The target was a putative transcriptional regulator from Actinomycetota, or possibly one domain of it: MAKRMWTIRTGGDLGASVAEIRQLSGHTQAQLADEAAISRDYLAKLESGRSTKVLEHLLRLLRRMGATITVSFEEPDGTP

The starting binder was a nanobody (VHH): QVQLQESGGGLVQSGGSLRLSCAASRNLSKDFVIGWYRQAPGNQRELVASITYGGLTGYVDSVKGRFTISRDIAENTVYLQMNSLNPEDTAVYYCKGYDLYVDDSPNYWGKGTQVTVSS

This is the structural model for those sequences.
Amino acid sequence: MAKRMWTIRTGGDLGASVAEIRQLSGHTQAQLADEAAISRDYLAKLESGRSTKVLEHLLRLLRRMGATITVSFEEPDGTP
Amino acid sequence: QVQLQESGGGLVQSGGSLRLSCAASRNLSKDFVIGWYRQAPGNQRELVASITYGGLTGYVDSVKGRFTISRDIAENTVYLQMNSLNPEDTAVYYCKGYDLYVDDSPNYWGKGTQVTVSS
């Protein structure tokens, strides 16, 4: 079972990590949006990097203080 | 359609380094993600590292700190710098590309490059 880790610098990075994790887990945008109770169009906007100023400022503040922000994902085991 | 071509594989001693390249046949859109995968004999193909157009990189735990993925947008090429190699890194390494935001994006695979790490 492999753990994947992304270092997040911006809100765009966060959105892209969601999209990549969704693809790794075999979900379409429609499936993930349905599970999250949001519209597919809204999920598409989130994944493409549309973020709020608050999120961008928080990420910048953490990075300037020397924090490393990561997203980690354990892929489901492709057991025998 | 996108054609991906890997290069840079070979035989290397344990502790050594290799740099793999994945060249794309045309300019890639800002939506395109390139990932490196590897497959050892008897195993499933596993994701090793990925990079988006915006520069987001991801790594599997087993290579973090040893491998570095990067891209040269002008050359439409993605690199995988592999340091501190050990025999467990022996595999065929494949470059994969896809459009990040398209649900049924075709997966574009290279034909693979062999990496062999001797003890």
């Amino acid at each position: 079972m492999a753990k994947r880790m992304w270092t997040i610098r911006t809100g765009g990075d966060l959105g892209a990590s969601v999209a990549e994790i969704r693809q790794l887990s075999g979900h379409t945008q429609a499936q993930l949006a349905d599970e999250a109770a949001i519209s597919r169009d809204y999920l598409a906007k989130l994944e493409s990097g549309r973020s709020t100023k608050v999120l961008e400022h928080l990420l910048r503040l953490l990075r300037r203080m020397g924090a490393t922000i990561t997203v980690s994902f354990e892929e489901p085991d492709g057991t025998p | 359609q996108v054609q991906l071509q890997e290069s840079g594989g070979g035989l290397v001693q344990s502790g050594g380094s290799l740099r793999l390249s994945c060249a794309a046949s045309r300019n890639l859109s800002k939506d395109f993600v390139i990932g490196w995968y590897r497959q050892a004999p008897g195993n499933q193909r596993e994701l090793v590292a990925s990079i988006t157009y915006g520069g987001l990189t991801g790594y599997v735990d087993s290579v973090k700190g040893r491998f570095t993925i990067s891209r040269d947008i002008a050359e439409n090429t993605v690199y995988l710098q592999m340091n501190s190699l050990n025999p467990e890194d022996t595999a065929v390494y494949y470059c994969k590309g896809y459009d990040l935001y398209v649900d049924d994006s075709p997966n574009y695979w290279g034909k693979g490059t062999q990496v062999t790490v001797s003890s």

The site had two main parts. Near the target's N-terminus, a stretch including Arg4, Met5 and Trp6 paired with the backbone of the nanobody's second binding loop, CDR2, and the adjoining framework. The third loop, CDR3, lay against a helical surface formed by target Ala16, Ala19, Glu20 and Gln23, and reached Gln29, Glu47 and Ser48. Residues are numbered sequentially along each chain, without an antibody numbering scheme.

All structures and all changes in binding described here were computed, and none was checked by experiment. Each mutant was made from the current lead, meaning the best design up to that point, and compared with it.

## Mutant 1: positions 55 and 101

The binder received serine in place of Gly55 and aspartate in place of Tyr101. The CDR2 glycine had grazed target Arg9, while the CDR3 tyrosine had rested on target Ala19, Glu47 and Ser48 and hydrogen-bonded to the Glu47 backbone. The pair was predicted to be damaging, and the starting design remained the lead. No reliable bound structure emerged. Exchanging a ring for a negative charge near Glu47 was a plausible cause, although the serine may have contributed.

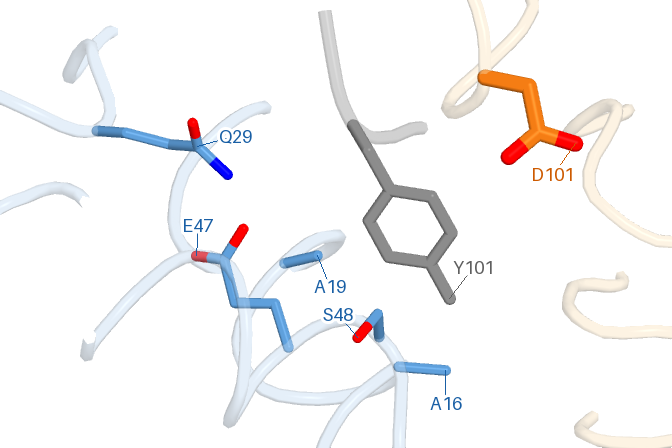
Aspartate (orange) in place of Tyr101 (gray), overlaid on the earlier design's pose, with target residues including Ala19, Glu47 and Ser48 in blue. Each close-up shows one of several predicted models, with close polar atoms joined by dashes; a bond that most other predictions lack is treated as absent in the text.

## Mutant 2: position 98

Methionine was put in place of Tyr98, a CDR3 residue that had leaned on target Gln23. Predicted affinity rose sharply, and this mutant became the lead. The methionine kept the Gln23 contact, while binder Tyr101 lost its hydrogen bond to the target Glu47 backbone. A slimmer, flexible side chain may have fitted better than the ring, but the contacts did not explain so large a gain.

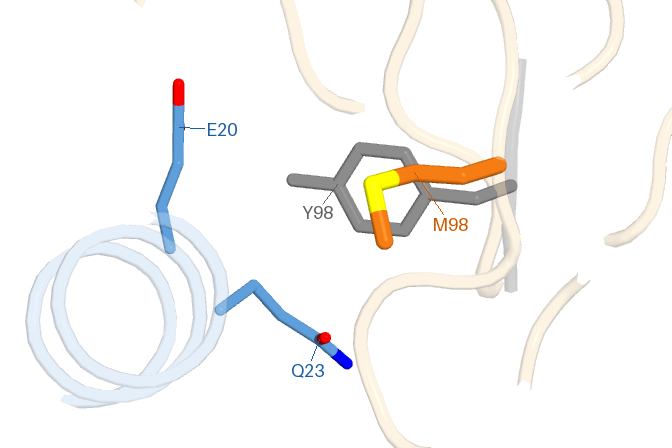
Methionine in place of Tyr98, with target Glu20 and Gln23.

## Mutant 3: position 58

Asparagine was tried in place of CDR2 Gly58, which had made only light contact with target Arg4, Met5 and Trp6. The mutant was expected to be a much weaker binder and was set aside. It could not be placed on the target with confidence. A short, polar amide may have been crowded against this partly nonpolar surface without finding suitable hydrogen-bond partners.

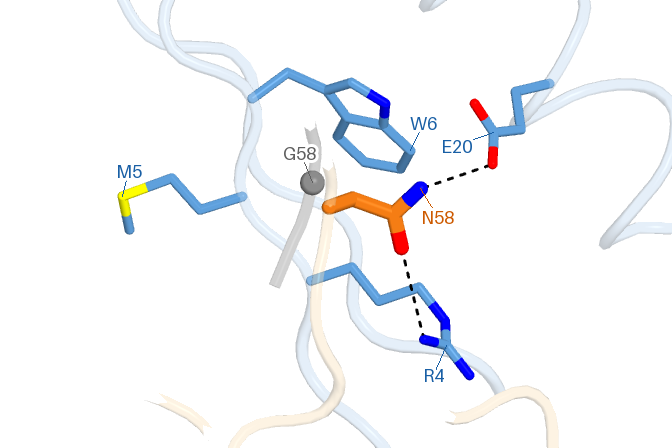
Asparagine in place of Gly58, with target Arg4, Met5, Trp6 and Glu20.

## Mutant 4: position 101

This mutant carried arginine in place of binder Tyr101, whose ring had covered target Ala19, Glu47 and Ser48. It was far inferior by the score, and the lead was unchanged. Its binding arrangement was uncertain. Although arginine could in principle pair with Glu47, the result suggested that the patch favored a flat ring over a flexible, charged chain.

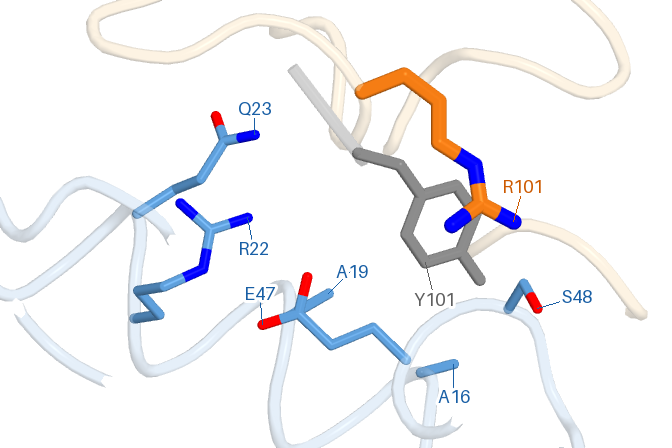
Arginine in place of Tyr101, with target Ala19, Arg22, Glu47 and Ser48 among the neighbors.

## Mutant 5: positions 99 and 102

CDR3 received glutamate in place of Asp99 and isoleucine in place of Val102. The aspartate had brushed target Gln23, and the valine had hydrogen-bonded to that residue through its backbone. Together the substitutions were predicted to be advantageous, and both were carried forward. The new residues made the same contacts as the old, while binder Val60 lost touch with target Ala2. Each substitution added one carbon without changing chemical character, but the contacts revealed neither why this helped nor which mattered.

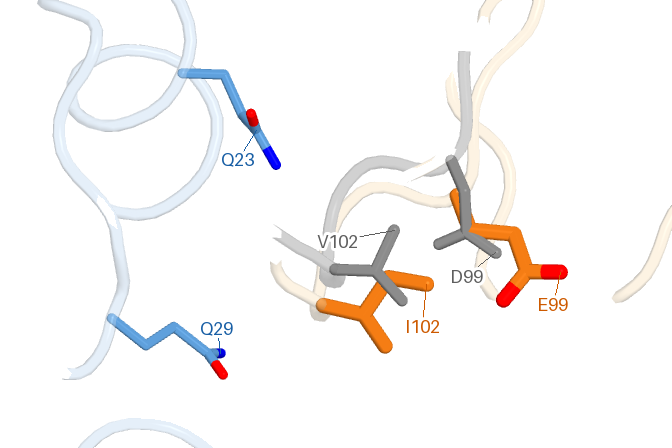
Glutamate in place of Asp99 and isoleucine in place of Val102, with target Gln23 and Gln29.

## Mutant 6: positions 99 and 101

Proline was introduced in place of binder Glu99, and asparagine in place of Tyr101. The glutamate had only skimmed target Gln23. The tyrosine in this lead lay on target Ala16, Ala19, Glu47 and Ser48, with its backbone hydrogen-bonded to target Gln29. Predicted affinity fell steeply, so neither substitution was kept. No dependable complex was obtained. Proline may have distorted CDR3, and asparagine offered little of the ring's surface, but their effects could not be separated.

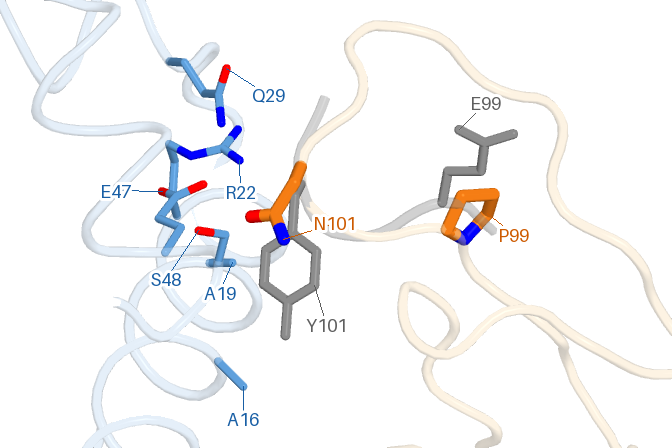
Asparagine in place of Tyr101 and proline in place of Glu99, with target Ala16, Ala19, Gln29, Glu47 and Ser48.

## Mutant 7: position 58

Methionine went in place of binder Gly58, which in the current lead had slight contact with target Met5 and Trp6. The substitution was expected to help, and the mutant became the new lead. Methionine packed against target Arg4, Met5 and Trp6. Binder Thr57 gained a backbone-to-backbone hydrogen bond with target Thr7, and binder Val60 regained target Ala2. A flexible, nonpolar chain probably filled space that glycine had left empty and steadied the strand pairing, as the polar asparagine apparently could not.

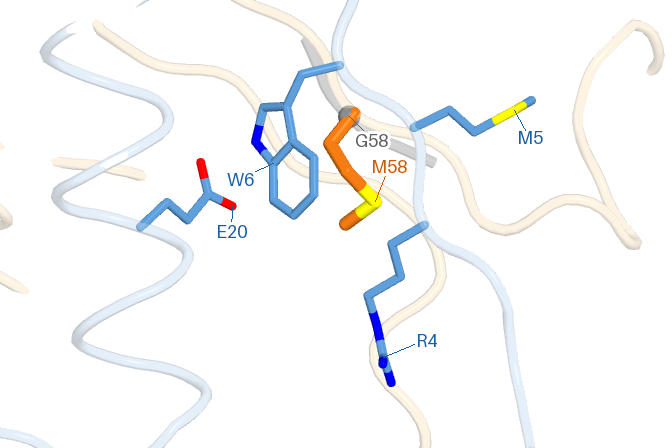
Methionine in place of Gly58, with target Arg4, Met5, Trp6 and Glu20.

## Mutant 8: position 101

Isoleucine was placed at binder position 101, where tyrosine had spanned target Ala16, Ala19, Glu47 and Ser48 and bonded to Gln29 through its backbone. The change was predicted to be severely damaging and was dropped. Isoleucine retained only the Ser48 contact, and a new hydrogen bond from binder Lys30 to the target Ser48 backbone did not compensate. Hydrophobicity alone seemed insufficient, since the short, branched chain lacked the ring's reach.

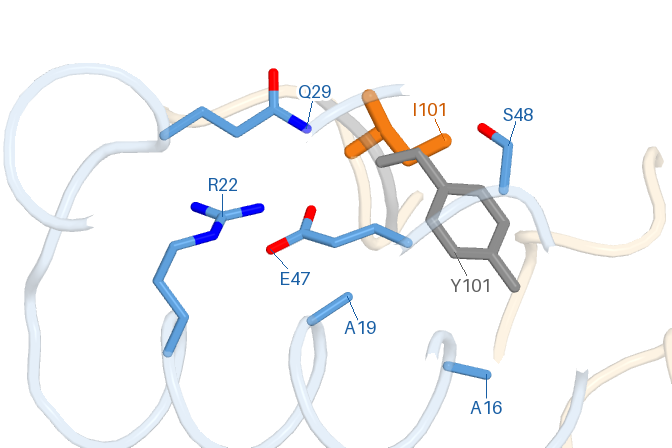
Isoleucine in place of Tyr101, with target Ala16, Ala19, Gln29, Glu47 and Ser48.

## Mutant 9: position 57

CDR2 was given alanine in place of Thr57, whose backbone had paired with that of target Thr7. The mutant was inferior by the score, and threonine stayed. The hydrogen bond disappeared, leaving only glancing contact with target Met5, Trp6 and Thr7. Alanine has the same backbone groups, so the effect was probably indirect: threonine's branched side chain favors the extended shape that strand pairing requires.

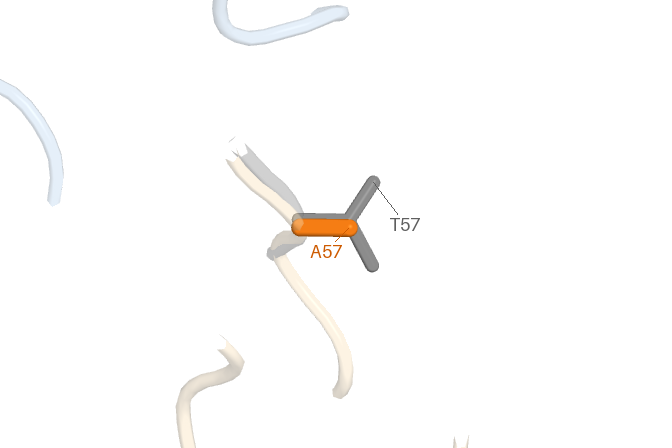
Alanine in place of Thr57, with no target residue near enough to be drawn.

## Mutant 10: positions 56 and 101

The binder carried aspartate in place of Leu56 and arginine in place of Tyr101. The CDR2 leucine had nestled among target Trp6, Asp13, Ala16 and Ser17, and the tyrosine had occupied its patch between target Ala16 and Ser48. A much weaker binder was expected, and the lead stood. The complex could not be modelled reliably. Aspartate would bring like charge toward Asp13, but arginine had already been very costly alone, so the aspartate's share was unknown.

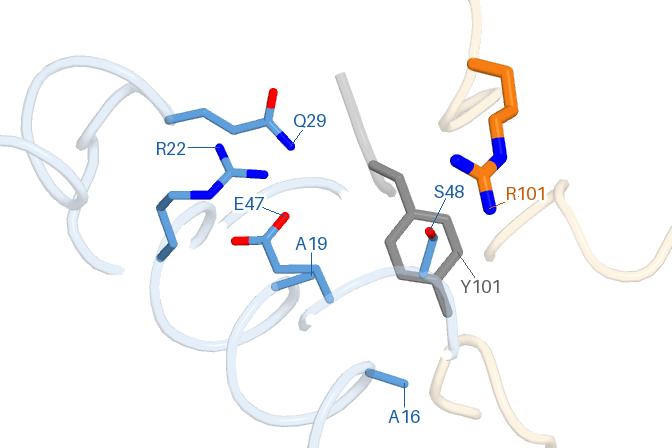
Arginine in place of Tyr101, overlaid on the earlier design's pose, with target Ala19, Arg22, Glu47 and Ser48.

## Mutant 11: position 98

Glutamine was tested in place of binder Met98, which had rested against target Gln23. Predicted affinity fell, and methionine was retained. Glutamine made only faint contact with Gln23, and the backbone hydrogen bond to that residue shifted from binder Ile102 to Glu99. Because glutamine and methionine are similar in length, the loss suggested that nonpolar character helped to seat this part of CDR3.

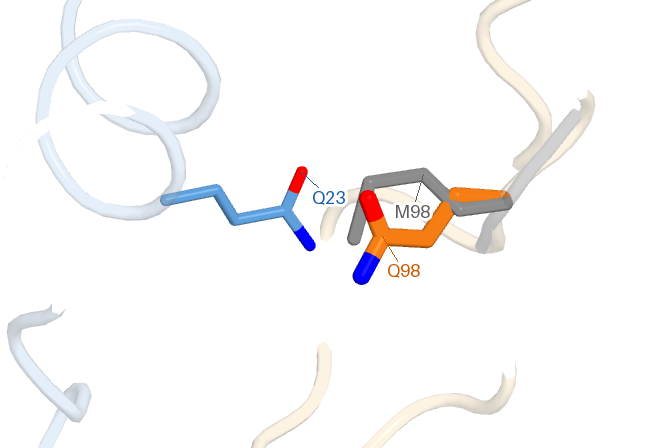
Glutamine in place of Met98, with target Gln23.

## Mutant 12: positions 59 and 101

This mutant combined glycine in place of binder Tyr59 with phenylalanine in place of Tyr101. Tyr59, in CDR2, had paired backbones with target Met5; Tyr101 had touched target Ala16, Ala19, Glu47 and Ser48 and bonded to Gln29. The combination was expected to hurt and was not adopted. All these contacts survived, and binder Asp61 gained a hydrogen bond to the target Lys3 backbone, so the contacts left the decline unexplained. Glycine may have loosened the strand, or the missing hydroxyl at 101 may have mattered.

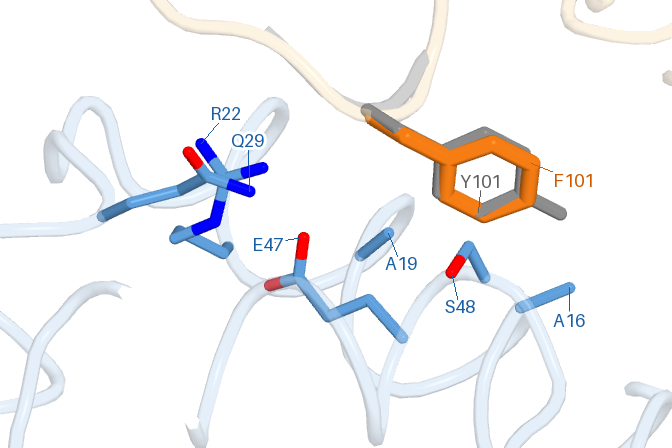
Phenylalanine in place of Tyr101, with target Ala16, Ala19, Gln29, Glu47 and Ser48.

## Mutant 13: position 100

Proline was put in place of CDR3 Leu100. The leucine had packed on target Ala16, Ala19 and Glu20, with a hydrogen bond from its backbone to target Gln23. The mutant was far inferior by the score and was discarded. No well-defined binding arrangement remained. Proline lacks both leucine's reach and a backbone NH, and it restricts loop shape, so it may have disturbed packing and hydrogen bonding together.

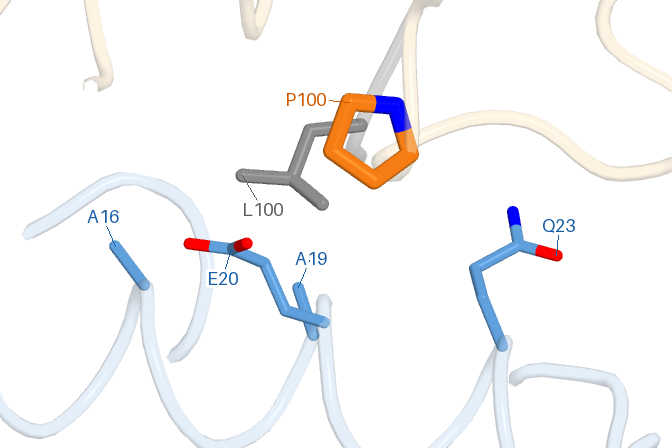
Proline in place of Leu100, with target Ala16, Ala19, Glu20 and Gln23.

## Mutant 14: position 58

Serine was introduced in place of binder Met58, which had lain across target Arg4, Met5 and Trp6. The mutant was expected to bind more weakly, leaving the lead unchanged. Serine touched Arg4 and Trp6, and both it and binder Ser50 formed hydrogen bonds to Arg4. However, binder Thr57 lost its pairing with target Thr7, and binder Lys64 lost contact with target Met5. The added polar bonds apparently could not replace methionine's bulk and its support of the strand.

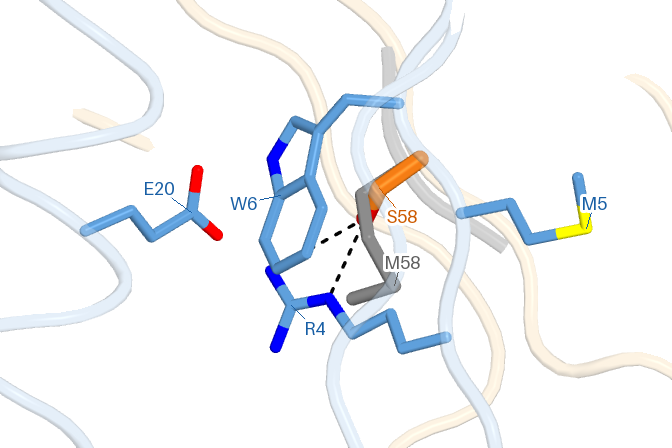
Serine in place of Met58, with target Arg4, Met5, Trp6 and Glu20.

## Mutant 15: positions 30 and 101

The binder received aspartate in place of Lys30 and leucine in place of Tyr101. The lysine, in CDR1, had no persistent target contact, whereas the tyrosine had covered target Ala16, Ala19, Glu47 and Ser48 and bonded to Gln29. Predicted affinity dropped greatly, and both substitutions were abandoned. Aspartate likewise made no lasting contact, and leucine kept only Glu47 and Ser48. The reduced coverage echoed the isoleucine mutant, though the charge reversal at 30 could also have contributed.

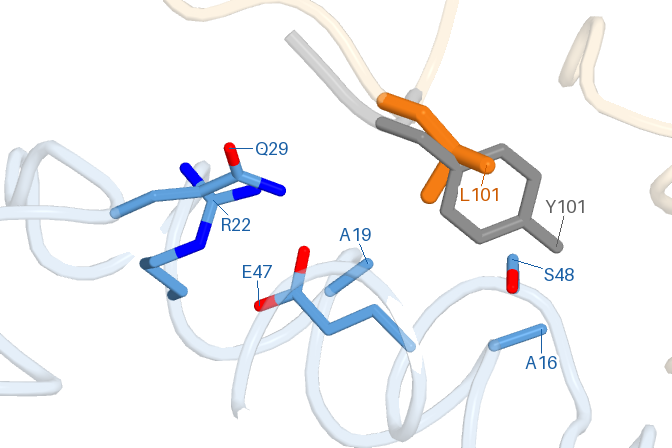
Leucine in place of Tyr101, with target Ala16, Ala19, Gln29, Glu47 and Ser48.

## Mutant 16: position 58

Arginine went in place of binder Met58, the residue packed against target Arg4, Met5 and Trp6. This was predicted to be highly damaging, and methionine stayed. The mutant had no trustworthy placement on the target. Length was evidently not enough: a bulky, charged tip was probably hard to accommodate beside Trp6 and the similarly charged Arg4.

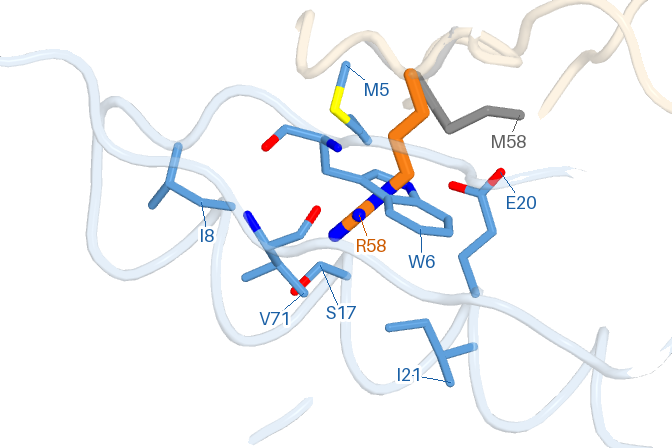
Arginine in place of Met58, overlaid on the earlier design's pose, with target Met5, Trp6, Ile8, Ser17 and Glu20.

## Mutant 17: position 100

Lysine was tried in place of binder Leu100, which had sat on target Ala16, Ala19 and Glu20 and bonded through its backbone to Gln23. The substitution was expected to hurt badly and was not kept. No convincing complex was found. Any attraction to Glu20 was probably outweighed by the cost of holding a charge against the two alanines.

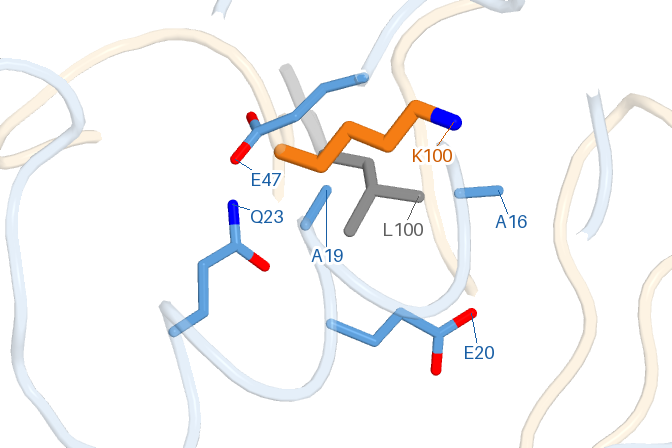
Lysine in place of Leu100, with target Ala16, Ala19, Glu20, Gln23 and Glu47.

## Mutant 18: position 100

Glutamate was put in place of the same binder Leu100, on the helical face at target Ala16, Ala19 and Glu20. Predicted affinity fell far below that of the current lead, which was retained. The bound arrangement was again uncertain. Repulsion from Glu20 may have contributed, but the poor results with both charges pointed to lost nonpolar packing as the common cause.

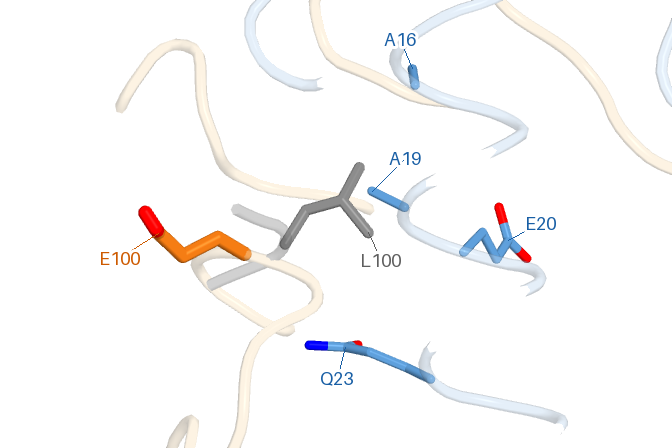
Glutamate in place of Leu100, with target Ala16, Ala19, Glu20 and Gln23.

## The resulting design

The best design overall was mutant 7, with methionine in place of both Gly58 and Tyr98, glutamate in place of Asp99 and isoleucine in place of Val102. It was predicted to be a much stronger binder than the starting nanobody, although its modelled interface was only moderately certain.

Its sequence was: QVQLQESGGGLVQSGGSLRLSCAASRNLSKDFVIGWYRQAPGNQRELVASITYGGLTMYVDSVKGRFTISRDIAENTVYLQMNSLNPEDTAVYYCKGMELYIDDSPNYWGKGTQVTVSS

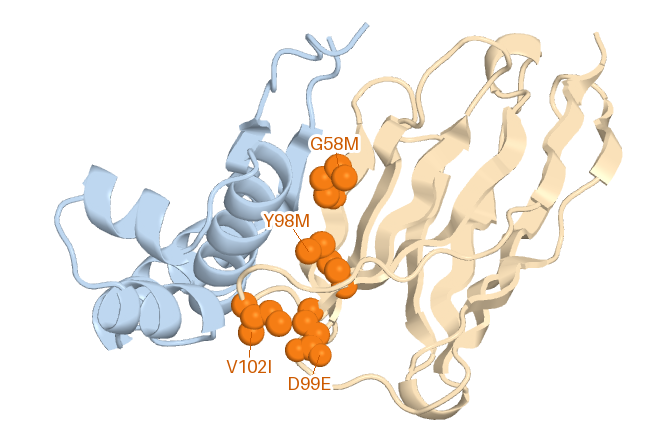
The whole final complex, with the target in pale blue, the binder in pale orange and the side chains that differ from the start as orange spheres.

## What the target favored

Along the target's N-terminal stretch, the predictions favored backbone pairing, with binder Thr57, Tyr59 and Asp61 bonded to target Thr7, Met5 and Lys3. Threonine was preferred to alanine at 57. Position 58 called for a flexible, nonpolar side chain against target Arg4, Met5 and Trp6; methionine surpassed glycine and serine, while asparagine and arginine fared very poorly. Binder Leu56 packed beside target Trp6 but was never varied alone.

On the helices, the predictions favored leucine at binder position 100 over target Ala16 and Ala19, and tyrosine at 101 reaching from those alanines to Glu47 and Ser48. Only phenylalanine reproduced the tyrosine's contacts, and it was not tested alone. Methionine at 98 suited target Gln23 better than tyrosine or glutamine did, and Glu99 and Ile102 were favored as a pair. Binder Asp103, never varied, supplied a salt bridge to target Arg22.

The substitutions to avoid, by these predictions, were proline or either charge at 100, loss of the aromatic ring at 101, and polar or charged side chains at 58. At all three positions, well-fitted packing was favored over a charge placed near an acidic target residue.